The target is a luciferase domain-containing protein from Actinomycetes: MLNLPRREGAAPRVFGPAPHGQGSQISPIMIQEELWERMRALPYVYMAPTLVSVPHARALFLPEGIGTGPAAAFQRGREWGHIHPHHDGSLHVTLPPEAEAEVIAAGWGVHHPVQDVTLVYGPRNSEELETVWQIVQTSYRYAIGAK

The starting binder is an antibody Fv: VH: EVQLVESGGGLVQPGGSLRLSCAASGFTFSFRDMNWVRQAPGKGLEWVGEIEYDKKGYTTHYAESVKGRFTISRDDSKNSLYLQMNSLKTEDTAVYYCARDGWVYSPSSGPYITMYPWGQGTTVTVSS VL: DIVMTQTPLSLSVTPGQPASISCKSSQSLQLVPGITELNWVLQKPGQSPQRLIYEVSNRASGVPDRFSGSGSGTDFTLKISRVEAEDVGVYYCMQLRGNPTFGQGTKLEIK

Predicted structure:
Amino acid sequence: MLNLPRREGAAPRVFGPAPHGQGSQISPIMIQEELWERMRALPYVYMAPTLVSVPHARALFLPEGIGTGPAAAFQRGREWGHIHPHHDGSLHVTLPPEAEAEVIAAGWGVHHPVQDVTLVYGPRNSEELETVWQIVQTSYRYAIGAK
Amino acid sequence: EVQLVESGGGLVQPGGSLRLSCAASGFTFSFRDMNWVRQAPGKGLEWVGEIEYDKKGYTTHYAESVKGRFTISRDDSKNSLYLQMNSLKTEDTAVYYCARDGWVYSPSSGPYITMYPWGQGTTVTVSS
Amino acid sequence: DIVMTQTPLSLSVTPGQPASISCKSSQSLQLVPGITELNWVLQKPGQSPQRLIYEVSNRASGVPDRFSGSGSGTDFTLKISRVEAEDVGVYYCMQLRGNPTFGQGTKLEIK
């Protein structure tokens, strides 16, 4: 259990499912970049072109043989998460079912209508950045196989 | 409140069989991996095995000491975990606990999984 | 399986004095930098096991700050800065890097 604070305000507009993303309340670019810098600094994580999302989405992978996460922790191949381009700023990540339920219940995202991934809304400010970072870390630990 | 309650322990002869149950409440059972751990009289804790949740494919793993003799199963519609014990030996005499894997958040280390909570245990005695 | 070795197996301590328990693993418990799958579990007399320390050094909810964990790789330590009567019981290290395994246990008693 993540004990997430409730996201303030109305839910952002979500478009999709192809492409699936956030259409309102867009994360400020400086906040998006701070989140990205934290994400790409996670141990063993590397960037490569996304296997599942739109061009210019920034995707994160784990090398073969690193981590013991289940197949469900990956979107395709070794891609576990990505952040959408700046006009969107939301993320698709994999989460354990209980964690996804908490994320959705607290208003931080929605389940993808087709694929088994969570859309996480981009943070609007520094306080929300810490909450979204908590969600990203949960996805990373799921992929890495931390118990 | 999260609770795990084991049942089905008793006296059984070597070579016999016994089925243990663990009733879960206070959390979404279908979202969690579940474990069996045992403790022989006057001895330490020994992990028996686990069963993963639905989205992980209900995969099971077992300690070498019980492989081929014990089978872990679950029924998510009944919030129940089971341990089928066959070909029992005197060294299987123990208190058997069920335990849940649970997510916990720490500001210093982020989210992690630990084994929590544990049930109160049910006693299995394998004796002639 | 990863073998966990605890020392000592029994410890008798005067109230107010420190206690230290060592745990060694047969292989590294580091999954990646920053994540090491070593936990400590306490079983008080007549009770079920309860969580104490997770990921080497993080205290579980409700655990007093006189408990601390340290170590890395294959070598880990649990310390109690001032032992109290409520601390009696058996302490186990447990690894989650592979199939879970426990140390033999350290019985802590008050002198």

Binder residues are marked HC (heavy chain) or LC (light chain) and numbered sequentially along each chain; unmarked residues belong to the target. The site includes a patch around Pro97 and Glu98, the helix carrying Gln134 to Ile144, the tail ending in Lys147, and a loop at Pro43 and Tyr44. HC covers the first patch, LC covers the loop, and they share the helix and tail. All structures and binding outcomes here are computer predictions rather than measurements. Each trial alters the working design, meaning the best one so far.

Q: Is predicted binding lower or higher after HC Y105L with LC P33I/I35Y?

A: Much lower. Beforehand, HC Tyr105 rests against Gln134, LC Pro33 against Pro43 and Tyr44, and LC Ile35 against Arg141 and Ala146. The variant cannot be placed reliably on the target, and no single substitution can be blamed.

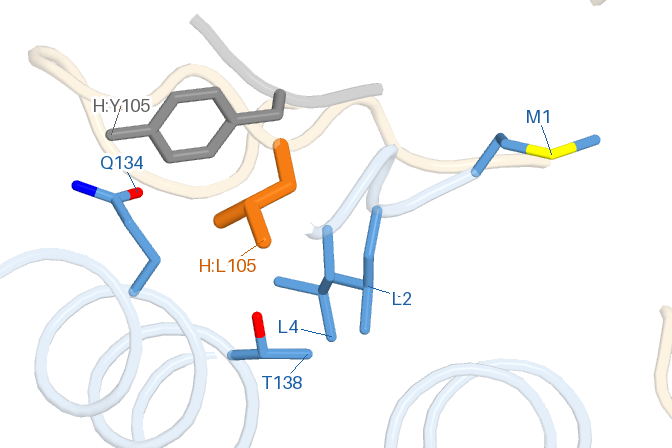
HC Y105L near Leu2, Gln134 and Thr138, with the old side chain gray, the new one orange and target residues blue. These views use one predicted model apiece and draw its polar contacts as dashes; the description keeps to bonds found in a majority of the models.

Q: How does HC R32F compare with the working design?

A: It is predicted to outperform it, and it is carried forward. The arginine forms a salt bridge with Glu98, whereas phenylalanine simply lies against that residue. HC Pro111 also loses its packing with Arg141. The charge pair seems dispensable, perhaps because a nonpolar group can cover the glutamate's carbon stem.

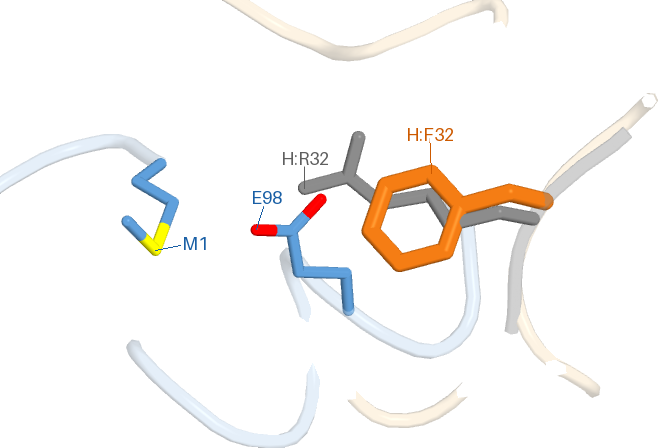
HC R32F beside Met1 and Glu98.

Q: Is HC Y53R/Y112F with LC G98L a gain, a loss or neutral for binding?

A: A large predicted loss. In the working design, HC Tyr53 touches Pro97 and hydrogen-bonds to Tyr142, HC Tyr112 meets Arg141, and LC Gly98 has no lasting target contact. Losing the HC Tyr53 ring may matter, but the variant gives no dependable structure to check.

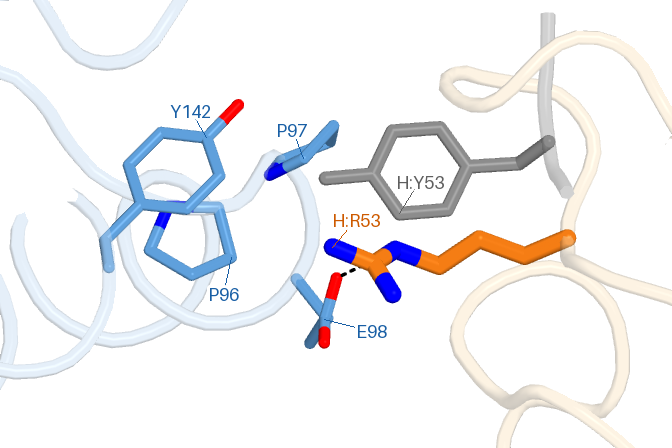
HC Y53R near Pro96, Pro97, Glu98 and Tyr142.

Q: Does HC P111V lower or raise predicted binding?

A: It lowers it sharply. Proline sits against Gln137 and Thr138. Valine keeps Thr138 and the backbone hydrogen bond to Arg141, but trades Gln137 for Leu2. Proline's rigid ring probably shapes this binder loop to fit the helix.

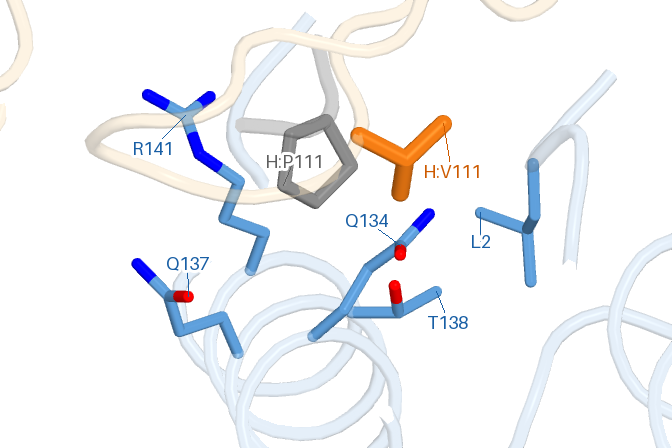
HC P111V among Leu2, Gln137, Thr138 and Arg141.

Q: How does HC F32L/V104D with LC I35V fare against the working design?

A: It is predicted to come out ahead, and all three substitutions are kept. HC Leu32 still meets Glu98, while HC Asp104, like the valine before it, only grazes the target's N-terminus. LC Val35 loosens the contacts with Arg141 and Ala146. Elsewhere, HC Tyr105 loses a hydrogen bond to Gln134, and HC Tyr112 eases off Arg141. These contacts do not explain the improvement.

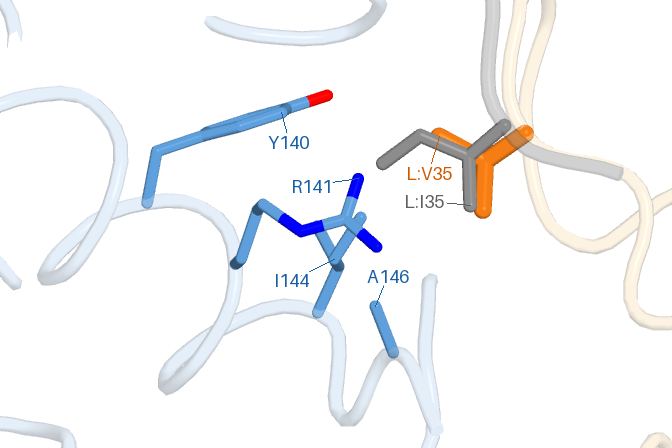
LC I35V near Tyr140, Arg141, Ile144 and Ala146.

Q: Is HC L32F a gain, a loss or neutral?

A: A predicted loss, so leucine stays. Both side chains lie against Glu98, and the variant even adds a backbone hydrogen bond between HC Tyr105 and Met1. Leucine is favored in this background for no evident structural reason.

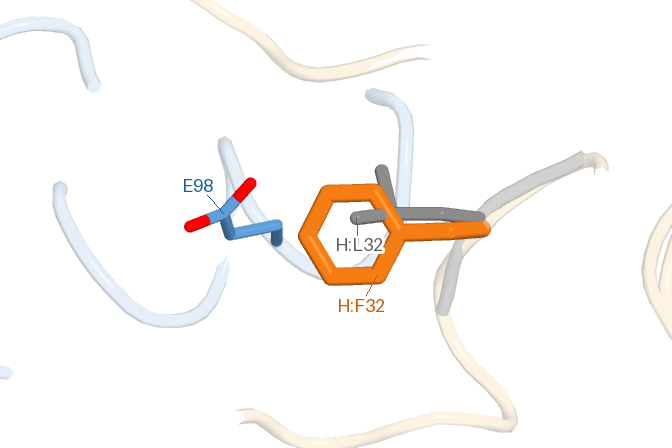
HC L32F beside Glu98.

Q: Is predicted binding lower or higher after HC F31W/Y105R with LC V32I?

A: Lower. HC Trp31 adds Ala101 to the Pro97 and Glu98 contacts. Where HC Tyr105 leans on Leu2 and Gln134, arginine hydrogen-bonds to Gln134 and the backbone of Leu2 and Asn3. LC Ile32 exchanges Pro43 for Tyr140. Extra contacts need not improve a design, though the cost cannot be traced to one substitution.

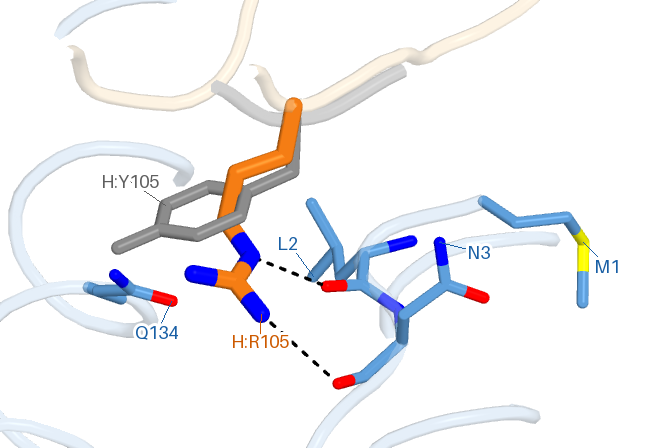
HC Y105R near Met1, Leu2, Asn3 and Gln134.

Q: How does LC P33I alone compare with the working design?

A: It is expected to bind far worse. Isoleucine leaves proline's partners, Pro43 and Tyr44, for Tyr140, Arg141 and Ile144. LC Leu31 and LC Val32 both lose Ile144, and the latter also loses Pro43. New salt bridges, from HC Asp101 to Lys147 and LC Glu37 to Arg141, do not compensate. Proline likely holds its neighbors in position.

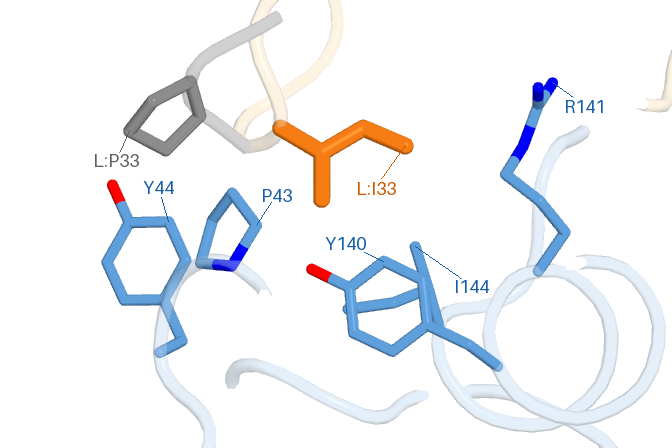
LC P33I with Pro43, Tyr44, Tyr140, Arg141 and Ile144.

Q: Does LC L96R count as a gain, a loss or neutral?

A: A predicted gain, and it joins the working design. Both leucine and arginine lie alongside Lys147, but arginine brings two positive charges together. Acidic HC Glu50 and LC Glu37, also near that lysine, may offset the repulsion, but the contacts leave the benefit unexplained.

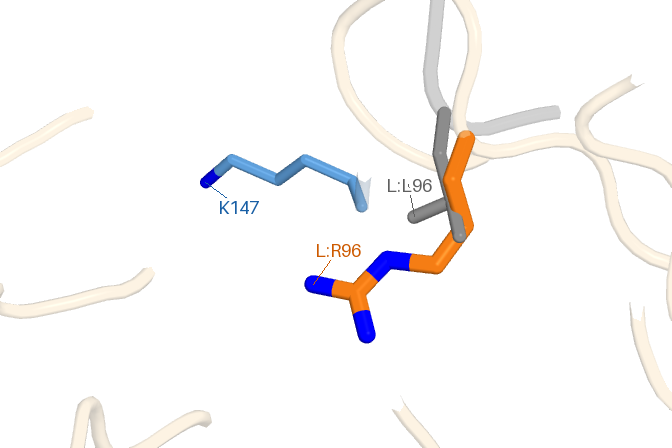
LC L96R beside Lys147.

Q: Is predicted binding lower or higher after HC D33Y/W103Y/Y112R?

A: Far lower, with no trustworthy placement of the binder. Beforehand, HC Asp33 only brushes Lys147 and HC Tyr112 only brushes Arg141, while HC Trp103 nestles against Pro96, Thr138 and Arg141 and pairs its backbone with Met1. Shrinking that ring is a plausible cause, but it is not isolated.

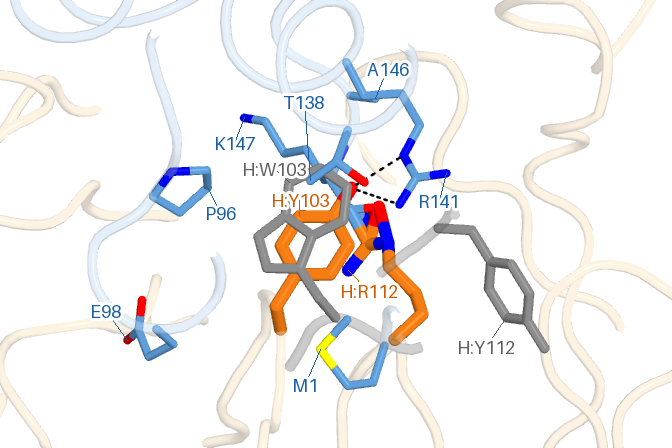
HC W103Y/Y112R near Met1, Pro96, Thr138, Arg141 and Lys147.

Q: How does HC L32F fare against the present working design?

A: It is predicted to do better, and it is kept. The side chain meets Glu98 either way, but now HC Phe31 reaches Ala101, and HC Trp103 gains packing and a backbone hydrogen bond with Glu98. The same substitution fares worse without LC Arg96, so its effect appears to depend on the background.

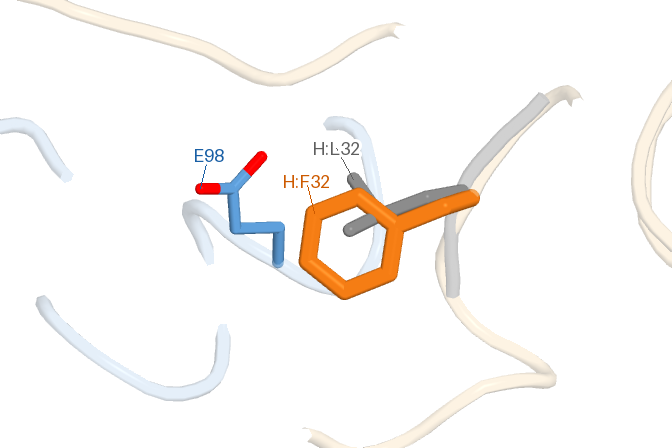
HC L32F next to Glu98.

Q: Is HC Y112L with LC V32G/R96L a gain, a loss or neutral?

A: A large predicted loss, leaving no reliable complex. Glycine removes the LC Val32 side chain that spans Pro43, Tyr44 and Ile144, LC R96L undoes an earlier gain beside Lys147, and HC Y112L alters a faint contact with Arg141. Their effects cannot be separated.

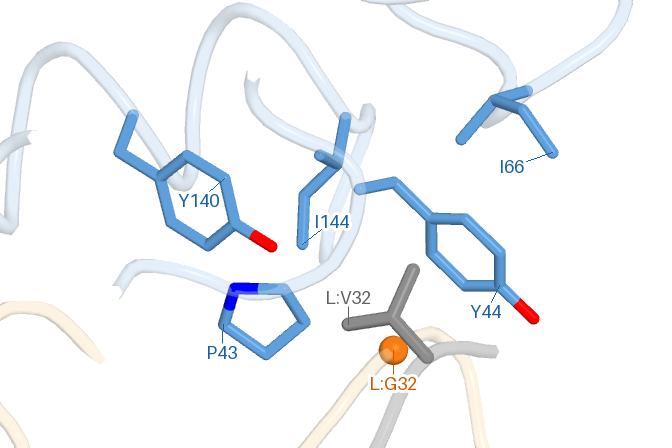
LC V32G, laid onto the earlier design's pose, near Pro43, Tyr44 and Ile144.

Q: Does HC P111V lower or raise predicted binding in this background?

A: It again lowers it sharply. Valine touches Arg141 but gives up Gln137, Thr138 and the backbone hydrogen bond. The HC Glu50 salt bridge to Lys147 and the HC Trp103 bond to Met1 also disappear. New contacts elsewhere with Ala99 and Tyr142 suggest that the binder shifts.

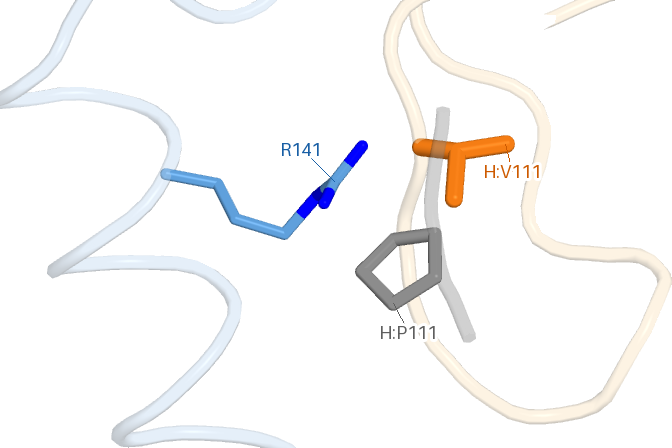
HC P111V beside Arg141, with the old binder laid onto the new pose.

Q: How does HC K55V/W103Y with LC E37Y compare with the working design?

A: It is predicted to fall far behind, and its position on the target becomes uncertain. Beforehand, HC Lys55 forms a salt bridge with Asp116, HC Trp103 lies among Pro96, Glu98, Thr138 and Arg141, and LC Glu37 hydrogen-bonds to the backbone of Lys147. Disturbing any of these could contribute.

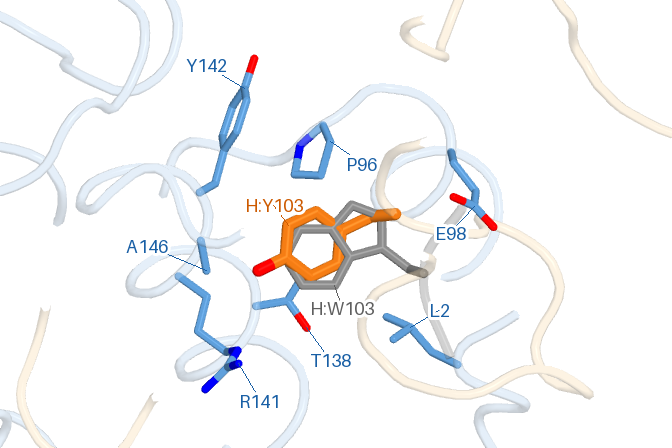
HC W103Y, laid onto the earlier design's pose, near Pro96, Glu98, Thr138 and Arg141.

Q: Is HC Y105H a gain, a loss or neutral?

A: A large predicted loss. Tyrosine lies against Leu2 and Gln134, whereas histidine hydrogen-bonds to Glu98. HC Trp103 loses its backbone bonds to Met1 and Glu98, and HC Phe31 loses Ala101. Without tyrosine's broad ring, this binder loop may settle differently.

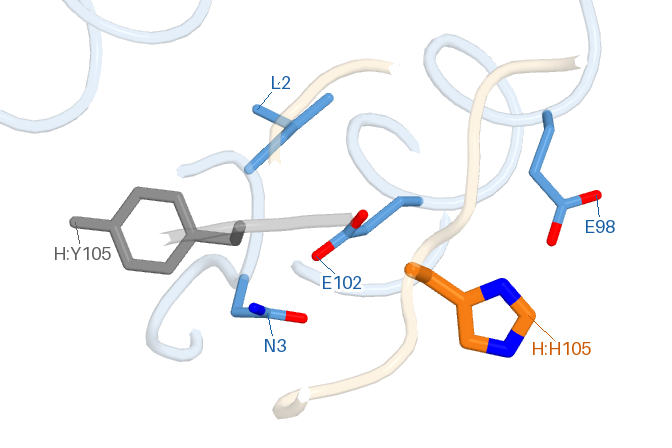
HC Y105H near Leu2, Asn3, Glu98 and Glu102, with the old binder laid onto the new pose.

Q: Is predicted binding lower or higher after HC F31Y/Y105Q with LC V35D?

A: Much lower, and no dependable complex emerges. The substitutions add a hydroxyl to the ring covering Pro97, Glu98 and Ala101, remove the ring beside Leu2 and Gln134, and put a charge where LC Val35 meets nonpolar Ile144. Their separate costs are unknown.

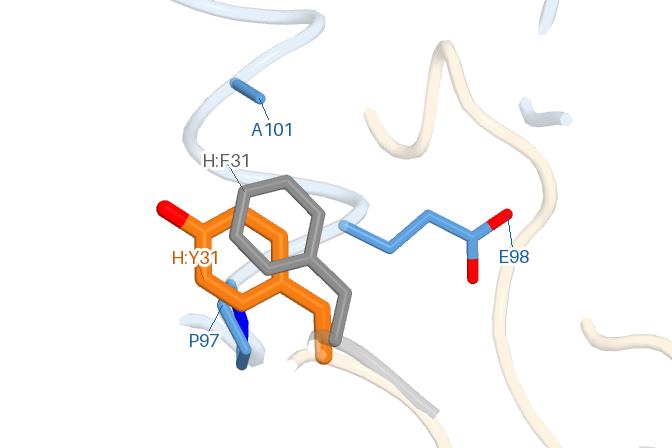
HC F31Y, laid onto the earlier design's pose, near Pro97, Glu98 and Ala101.

Q: How does HC F31L fare against the working design?

A: It is predicted to do far worse. Phenylalanine lies across Pro97, Glu98 and Ala101, and with leucine the binder cannot be placed reliably. Aromatic rings often stack well on proline, so nonpolar character alone may not be enough here.

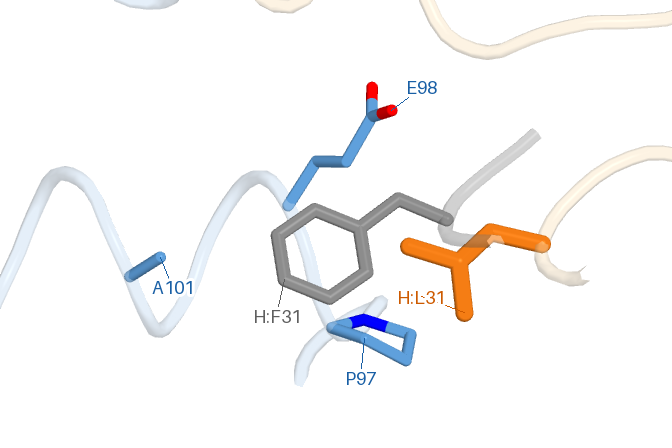
HC F31L near Pro97, Glu98 and Ala101.

The best design overall carries HC R32F/V104D and LC I35V/L96R, and its predicted binding is far stronger than that of the start.

Its sequence is: VH: EVQLVESGGGLVQPGGSLRLSCAASGFTFSFFDMNWVRQAPGKGLEWVGEIEYDKKGYTTHYAESVKGRFTISRDDSKNSLYLQMNSLKTEDTAVYYCARDGWDYSPSSGPYITMYPWGQGTTVTVSS VL: DIVMTQTPLSLSVTPGQPASISCKSSQSLQLVPGVTELNWVLQKPGQSPQRLIYEVSNRASGVPDRFSGSGSGTDFTLKISRVEAEDVGVYYCMQRRGNPTFGQGTKLEIK

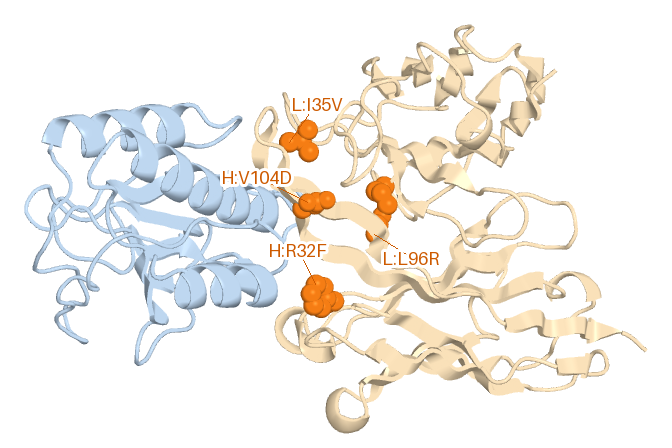
The whole final complex, with the target pale blue, the binder pale orange and the side chains that differ from the start as orange spheres.

Against this target, the predictions favor aromatic HC Phe31 over Pro97 and Glu98, HC Tyr105 against Leu2 and Gln134, and two rigid prolines, HC Pro111 on the helix and LC Pro33 on Pro43 and Tyr44. Every single substitution tried at these positions is costly. Beside Glu98 they prefer nonpolar HC Phe32 to arginine, with the choice between phenylalanine and leucine depending on the background. Beside Lys147 they prefer LC Arg96 to leucine despite its charge.

The modelled interface also rests on aromatic HC Trp103 and HC Tyr53, nonpolar LC Val32, and charged HC Lys55 and LC Glu37, though these change only in groups, so the evidence for each is weaker. The predictions argue against replacing the two prolines, shrinking the contacting aromatic rings, or giving up close packing for extra hydrogen bonds and salt bridges.